The target is a STAS/SEC14 domain-containing protein from Anaerolineae.

Target sequence: MAVESKWLIGNAVILQRVEGGMDVDTLRFTAKTIIDMVEQSKRPLVHHLLDLRQCQTMPLNVRVMSKNLFEPLRHPHFGWSVIIADHDKVTMSVLSMALQINKIRFRLVSKPEEAVAFLQKQDAALPLMNINDVITFCQPAIANR

Starting minibinder sequence: SAARQALLQAIESFKKETGFDEYGFDPEKDPENYKLAKKLAKLLNKVAEKNGVDIDIDVDDDD

Folding the sequences together gives this model.
């Protein structure tokens, strides 16, 4: 299991990448990391860019995802969750249902470029993001050797 | 699997009939879309039950 996290733009956008299997402990860790970072930020909204393309398995259980990941993210200062994912249709629909039932602002995209474009369109106050930083962060660990 | 195909067909039918947007949620543009997500979840539970779900899907991850 690997969850990598960093700030993309100072205190405005959280980058996360998940590799391997996403179990309950991984869901909880992901949520705690996000909320700790959101609470450390002084911005009205802190956005989230999550790359799941290297996440091979996810729990296809709306209740489990809601309890351990999405309910904690219903934080008043949590902005948009932009998720880069290319899983099968049933998996993507379950993920979408869980996000929507929890009223999380989100957008599913298939490429890092789309995620950056979406965030800049949604929050005009964001500084210009360096797409190369996002692409490099989102590369698989093997490809970065 | 037959169960996975039935789930997929139900999803596609639901999207066509209701206009459900599975790619995002924006409360300023479509504040009610989450209600469609709840309806879809109930529909998929019925489809899974009706097809005697042979769980190759980790819908109820018990591990």
């Amino acid at each position: 299991m690997a969850v990598e996290s960093k700030w993309l733009i100072g205190n405005a956008v959280i980058l996360q990448r998940v590799e391997g299997g996403m179990d309950v402990d991984t869901l909880r860790f992901t949520a705690k990391t996000i909320i700790d970072m959101v609470e450390q930020s002084k911005r009205p909204l802190v956005h989230h860019l999550l790359d799941l393309r290297q996440c091979q398995t996810m729990p296809l259980n709306v209740r489990v995802m809601s309890k351990n990941l999405f309910e904690p993210l219903r934080h008043p200062h949590f902005g948009w969750s932009v998720i880069i994912a290319d899983h099968d249709k049933v998996t993507m629909s379950v993920l979408s249902m869980a996000l929507q039932i929890n009223k999380i602002r989100f957008r599913l995209v298939s490429k890092p470029e789309e995620a950056v474009a979406f965030l800049q369109k949604q929050d005009a106050a964001l500084p210009l993001m360096n797409i190369n930083d996002v692409i490099t962060f989102c590369q698989p660990a093997i490809a970065n050797r | 699997s037959a169960a996975r195909q039935a789930l997929l067909q139900a999803i596609e039918s639901f999207k066509k009939e209701t206009g459900f947007d599975e790619y995002g949620f924006d409360p300023e543009k479509d504040p009610e879309n989450y209600k469609l997500a709840k309806k879809l979840a109930k529909l998929l539970n019925k489809v899974a039950e009706k097809n005697g779900v042979d769980i190759d899907i980790d819908v109820d991850d018990d591990d």

Nothing here is measured in a laboratory; every structure and effect is a computational prediction.

The first mutant changes the binder from F to A at position 20, E to N at 22, Y to F at 23 and L to I at 44. It is predicted to bind worse than the starting design, which is kept. Alanine gives up the ring that lies against target Q100, and N22 keeps the hydrogen bonds to target S93 and S96 but loses the salt bridge to K89. Either loss could matter, whereas positions 23 and 44 retain their contacts.

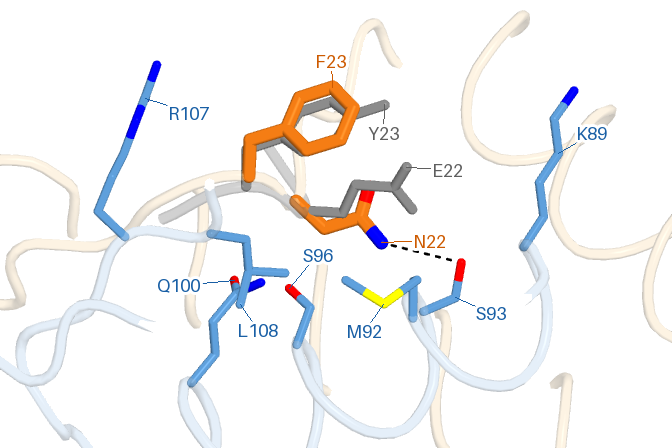
E to N at position 22 and Y to F at 23, with old side chains gray, new ones orange, and target residues including K89, S93 and L108 blue. The close-ups each come from a single predicted structure, whose polar contacts are dashed; only those that persist from model to model count as bonds in the text.

With R to L at position 4 and Y to T at 34, predicted affinity is lower. In the binder's first helix, L4 trades a salt bridge with target D88 for nonpolar contact with V90. In the second helix, T34 hydrogen-bonds to the backbone of target Q100 but lacks tyrosine's packing against Q100 and K103. The new contacts apparently do not repay the losses.

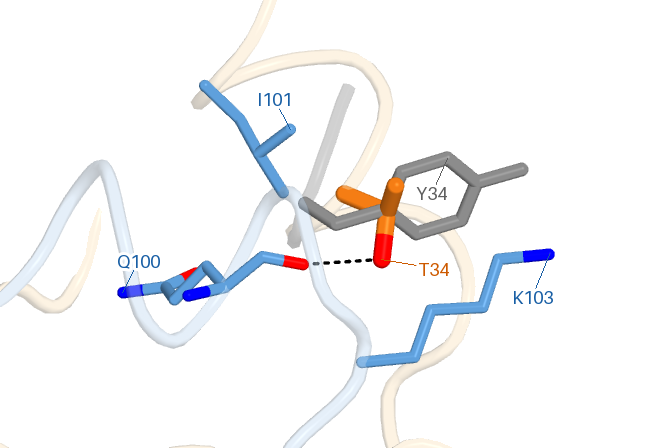
Y to T at position 34, with target Q100, I101 and K103.

Combining E to Q at positions 12 and 22, F to L at 25 and A to K at 37 is predicted to be severely damaging. The binder cannot be placed reliably, so its new contacts are unknown. The mutations remove the charge paired with target K89 and the ring lying against Q100, K103 and F106, and put a long lysine where alanine meets Q100.

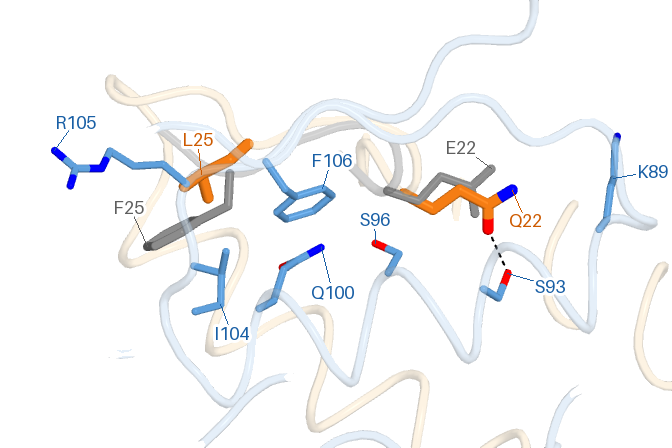
E to Q at position 22 and F to L at 25, with target K89, S93, Q100 and F106.

A mutant with L to I at position 7, Y to M at 23, L to Y at 40 and V to N at 59 is predicted to bind worse. I7 and M23 gain packing against target V90 and L108, respectively, and Y40 still meets target M97. Polar N59, however, leaves the hydrophobic target L60, while binder E22 loses its salt bridge and Y34 its contact with target Q100. These losses may outweigh the added packing.

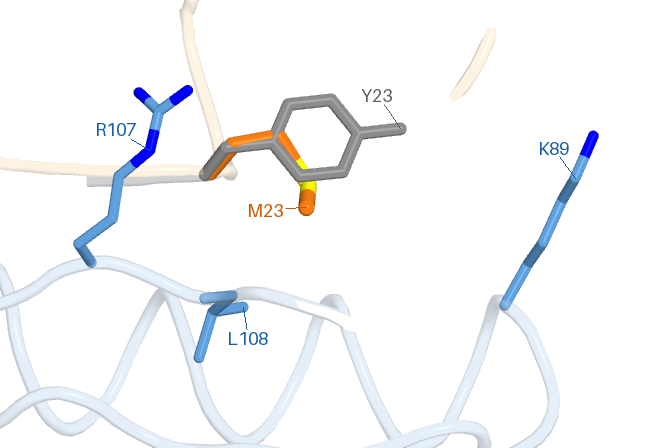
Y to M at position 23, with target K89, R107 and L108.

Changing E to L at position 22 and L to I at 40 is predicted to impair binding greatly. No dependable model of the complex emerges. A leucine side chain cannot reproduce glutamate's polar bonds to target K89 and S93, and isoleucine, branched near the backbone, may fit less well against target M97.

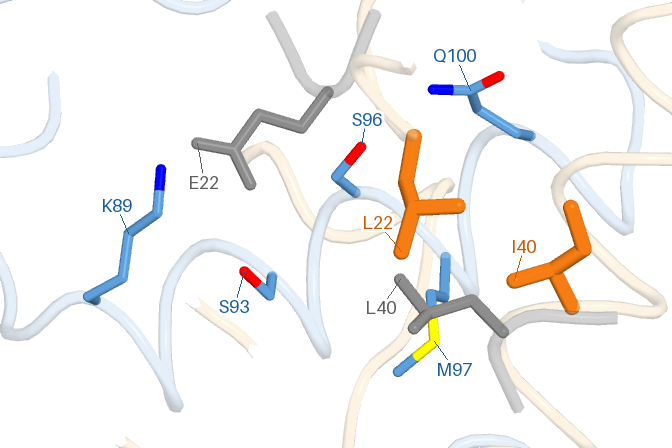
E to L at position 22 and L to I at 40, overlaid on the earlier design's pose, with target K89, S93 and M97.

For F to Y at position 25 with A to L at 37, predicted affinity is much lower. Y25 keeps the contacts of phenylalanine, and L37 reaches target M97 and I101 as well as Q100, but binder Y34 comes away from target Q100 and K103. The added bulk may crowd this patch, although the contacts do not fully explain so large an effect.

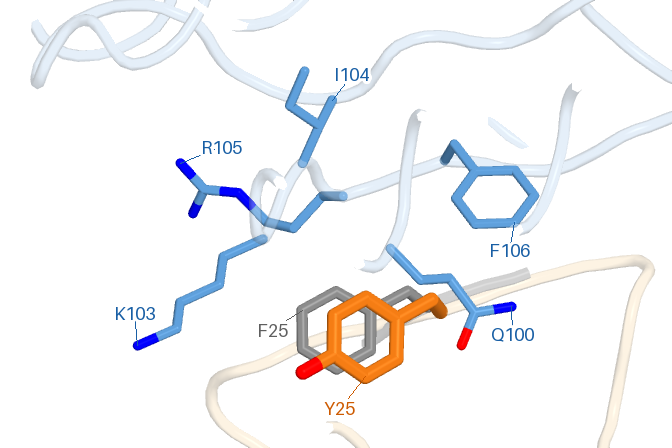
F to Y at position 25, with target Q100, K103 and F106.

Mutating E to P at position 22 and Y to N at 23 is predicted to be advantageous, and this mutant replaces the starting design as the best design so far. Both loop positions keep their backbone hydrogen bonds, to target S96 and L108, respectively. Glutamate's bonds to target K89 and S93 disappear, as does the contact of binder Y34 with target Q100, so these seem dispensable here. Proline may hold the loop in a suitable shape, but its effect cannot be separated from that of N23.

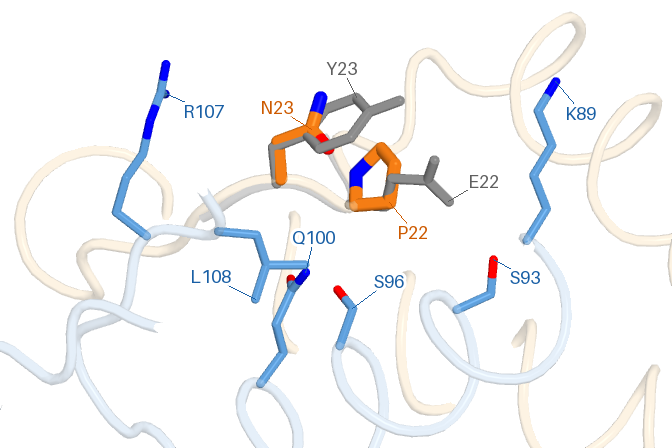
E to P at position 22 and Y to N at 23, with target K89, S93, S96 and L108.

The pairing of P to E at position 22 with Y to K at 34 is predicted to be strongly deleterious. E22 regains its hydrogen bond to target S93, but not the salt bridge. K34 lies against target I101 and K103, bringing positive charges together. A more flexible loop, charge repulsion or both could be responsible.

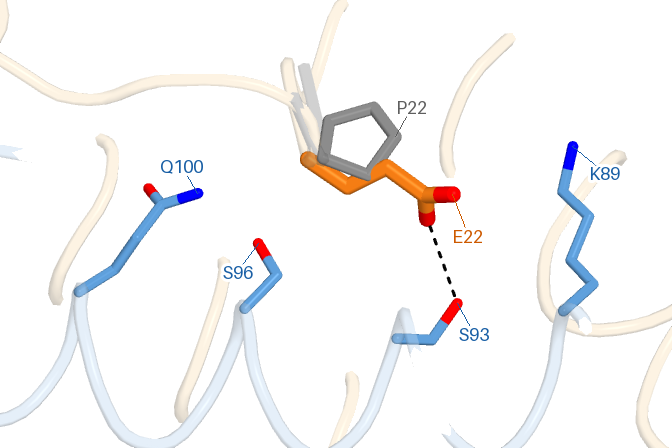
P to E at position 22, with target K89, S93, S96 and Q100.

Changing P to K at position 31 and Y to R at 34 is predicted to improve binding, and both mutations are carried forward. K31 makes no lasting contact with the target. Whereas Y34 touches only target K103, R34 also lies along Q100 and I101 and hydrogen-bonds to their backbone. Arginine's guanidinium group suits backbone carbonyls, which may offset its closeness to the positive K103, though an indirect contribution from position 31 remains possible.

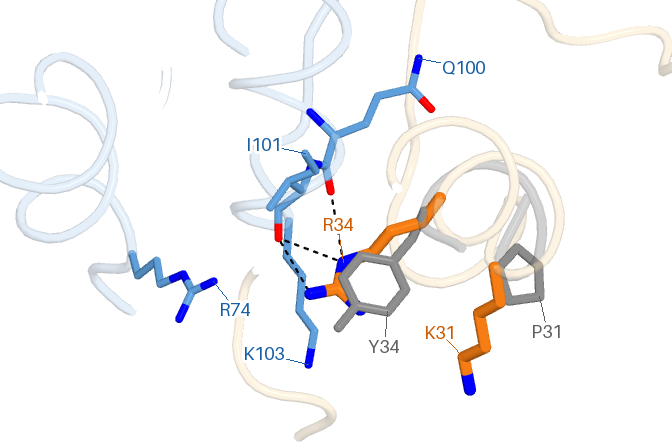
Y to R at position 34 and P to K at 31, with target R74, Q100, I101 and K103.

A mutant carrying L to V at position 40 and D to H at 56 is predicted to bind far worse than the best design so far. H56 preserves a backbone hydrogen bond with target V62 but loses aspartate's salt bridge to R63. V40 still touches target M97, although its shorter side chain may do so less snugly.

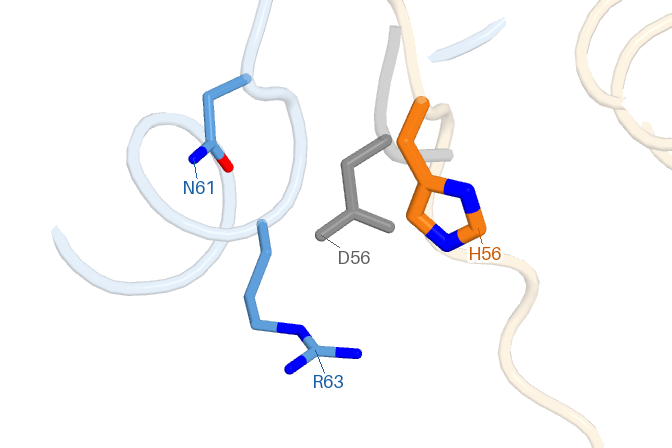
D to H at position 56, with target N61 and R63.

Together, P to E at position 22, G to Y at 24, F to L at 25 and D to E at 63 are predicted to be highly damaging. Y24 gains packing against target W80 and F118, and E22 engages target S93. However, L25 loses contact with target K103 and the backbone hydrogen bond to F106, which suggests that the loop sits differently. Position 63 gives up only a marginal contact.

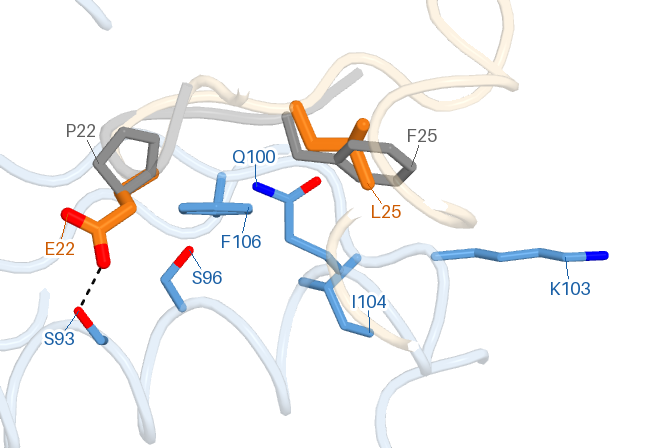
F to L at position 25 and P to E at 22, with target S93, Q100, K103 and F106.

The combination of E to D at position 28 and I to L at 55 is predicted to be about neutral and is not kept. D28 forms a new salt bridge with target R105, while L55 stays against target L60 and adds a backbone hydrogen bond to V62. Additional contacts therefore need not raise predicted affinity.

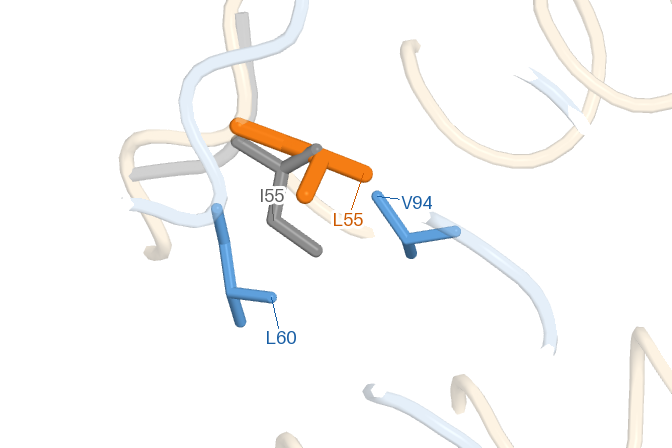
I to L at position 55, with target L60 and V94.

With F to T at position 25 and D to Y at 56, predicted affinity is far lower. Both positions keep their backbone hydrogen bonds, which points to the side chains as the likely cause. The small threonine loses the ring's packing against target Q100, K103 and F106, and uncharged tyrosine cannot form the salt bridge with target R63.

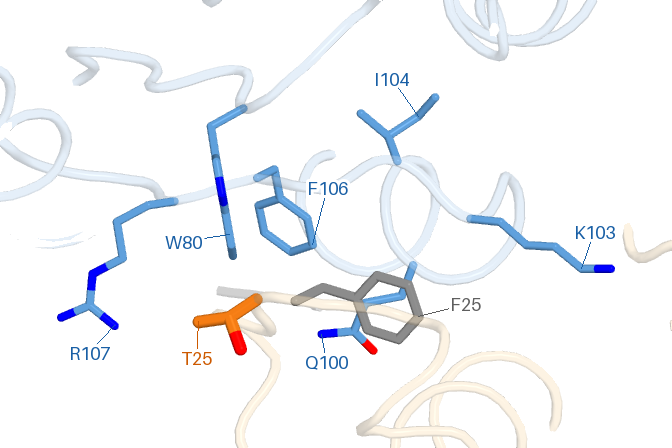
F to T at position 25, with target Q100, K103 and F106.

Mutating L to V at position 40 and D to N at 56 is predicted to impair binding severely. Asparagine resembles aspartate in shape but lacks its charge: the salt bridge to target R63 is lost, and the backbone hydrogen bond moves from V62 to R63. V40 remains against target M97, yet it cannot be excluded as a cause.

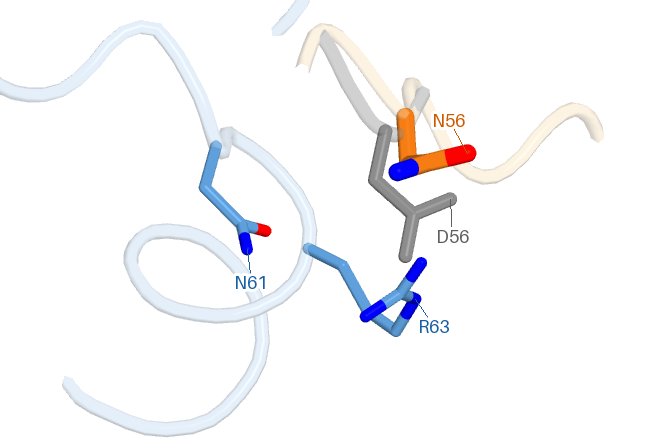
D to N at position 56, with target N61 and R63.

The next mutant has L to I at position 8, E to D at 12, F to M at 20 and D to E at 63, and is predicted to bind much worse. D12 maintains a salt bridge with target K89, but I8 now only grazes that lysine, and M20 only grazes target Q100. Binder R34 also loses much of its hold on target Q100 and I101, so weaker packing at both sites is a plausible explanation.

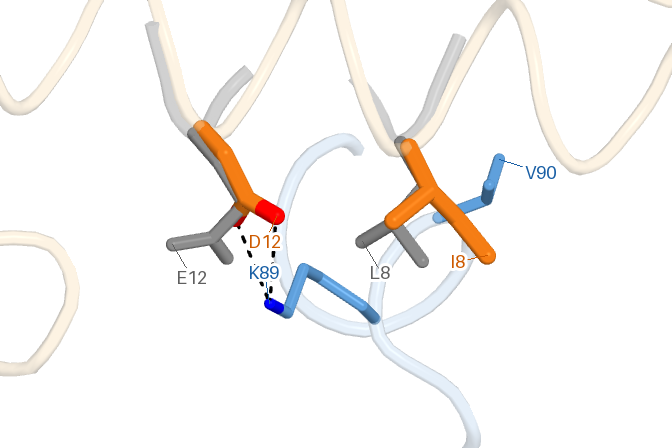
L to I at position 8 and E to D at 12, with target K89 and V90.

Changing L to Y at position 7 and E to W at 12 is predicted to be deleterious. Y7 meets target V90 as leucine does, whereas W12 gives up the salt bridge to target K89 and finds no stable contact in return. The lost charge pair may matter, as may the fit of larger rings on this helix.

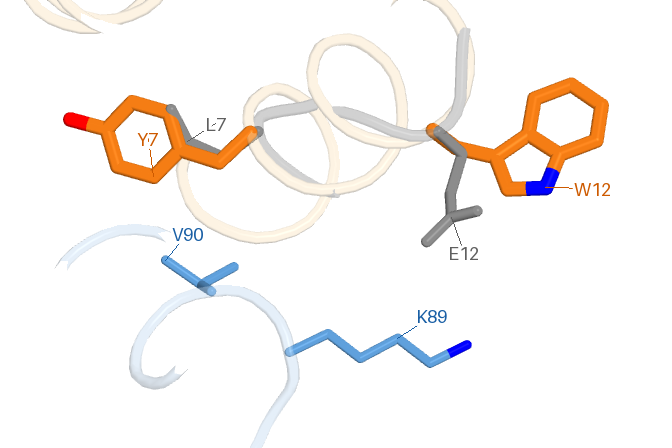
L to Y at position 7 and E to W at 12, with target K89 and V90.

For E to D at position 12 with L to V at 40, predicted affinity is much lower. The salt bridge to target K89 and the contact with M97 both persist, and only the packing of binder I11 against target V90 is lost, so the contacts explain little. Every mutant containing V40 fares very poorly, suggesting that leucine's reach matters, although this mutation is never tested alone.

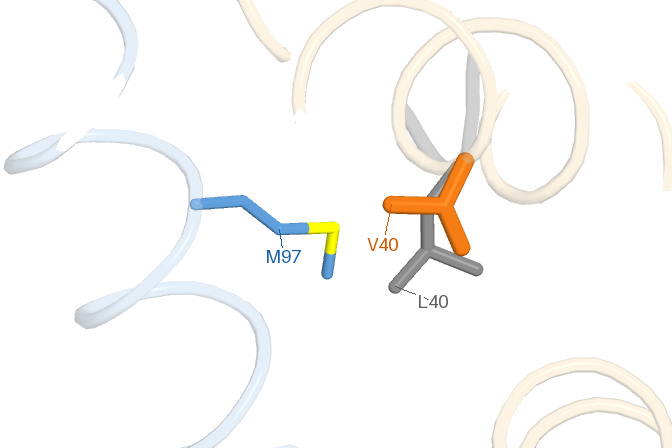
L to V at position 40, with target M97.

Combining D to N at position 21, A to G at 41 and 48, and I to L at 55 is predicted to be beneficial, and all four mutations enter the best design so far. N21 keeps its backbone hydrogen bond to target Q100, the glycines have little or no target contact, and binder A37 moves off Q100. L55 adds a backbone hydrogen bond to target V62, but it does so in the earlier neutral mutant too, so the contacts leave the gain unexplained.

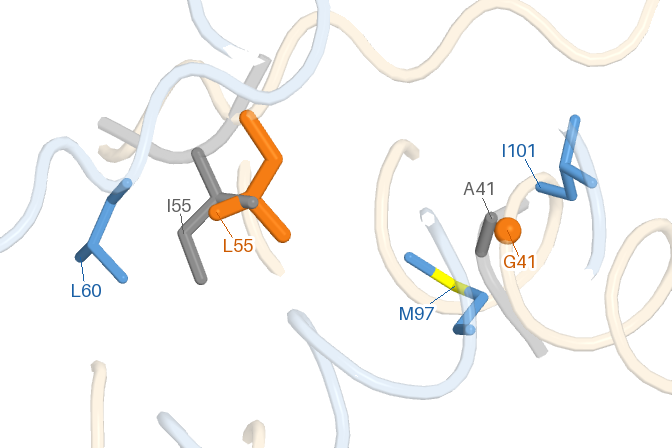
I to L at position 55 and A to G at 41, with target L60, M97 and I101.

Introducing F to K at position 25 and L to K at 44 is predicted to be very damaging, and neither mutation is kept. The binder's placement becomes uncertain. Both mutations put a charge where a hydrophobic side chain packs, one next to the positive target K103 and the other against the nonpolar M97, which probably suits neither site.

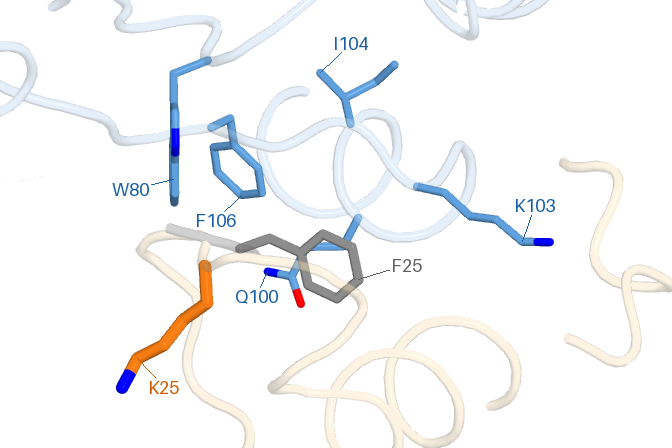
F to K at position 25, with target Q100, K103 and F106.

The best design overall carries N21, P22, N23, K31, R34, G41, G48 and L55. It is predicted to bind far better than the starting design, with a confidently modelled interface.

Final sequence: SAARQALLQAIESFKKETGFNPNGFDPEKDKENRKLAKKLGKLLNKVGEKNGVDLDIDVDDDD

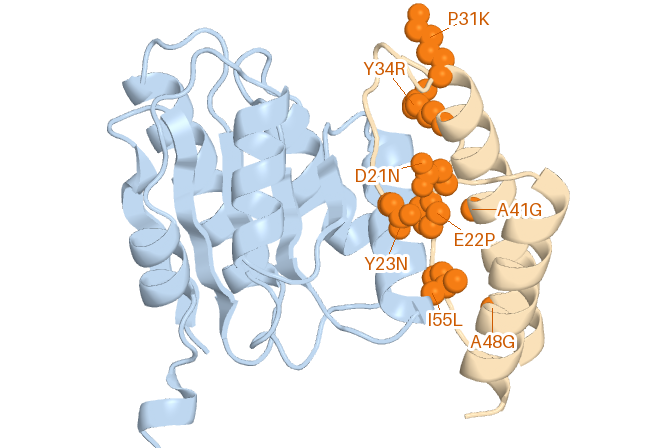
The whole final complex, with the target pale blue, the binder pale orange and side chains that differ from the start as orange spheres.

The predictions favor a binder whose loop at positions 21 to 25 makes backbone hydrogen bonds to target S96, Q100, F106 and L108, with proline at 22 and asparagine at 23. Around target Q100 and K103, they favor phenylalanine at binder positions 20 and 25 and an arginine at 34 that reaches the target backbone. Aliphatic side chains are preferred at binder positions 7, 8 and 11 against target V90, and leucines at 40 and 44 against target M97. Binder L55 and I57 cover target L60 and V62. Complementary charges complete the modelled interface, pairing binder R4 with target D88, and binder D56 and D58 with target R63.

The predictions disfavor mutants that replace binder F25 or L40, even conservatively, remove the charge at 56, enlarge A37 or put lysine at hydrophobic contact positions. Because every mutant combines mutations, these preferences are inferences, and a gain in contacts alone is a poor guide to predicted affinity.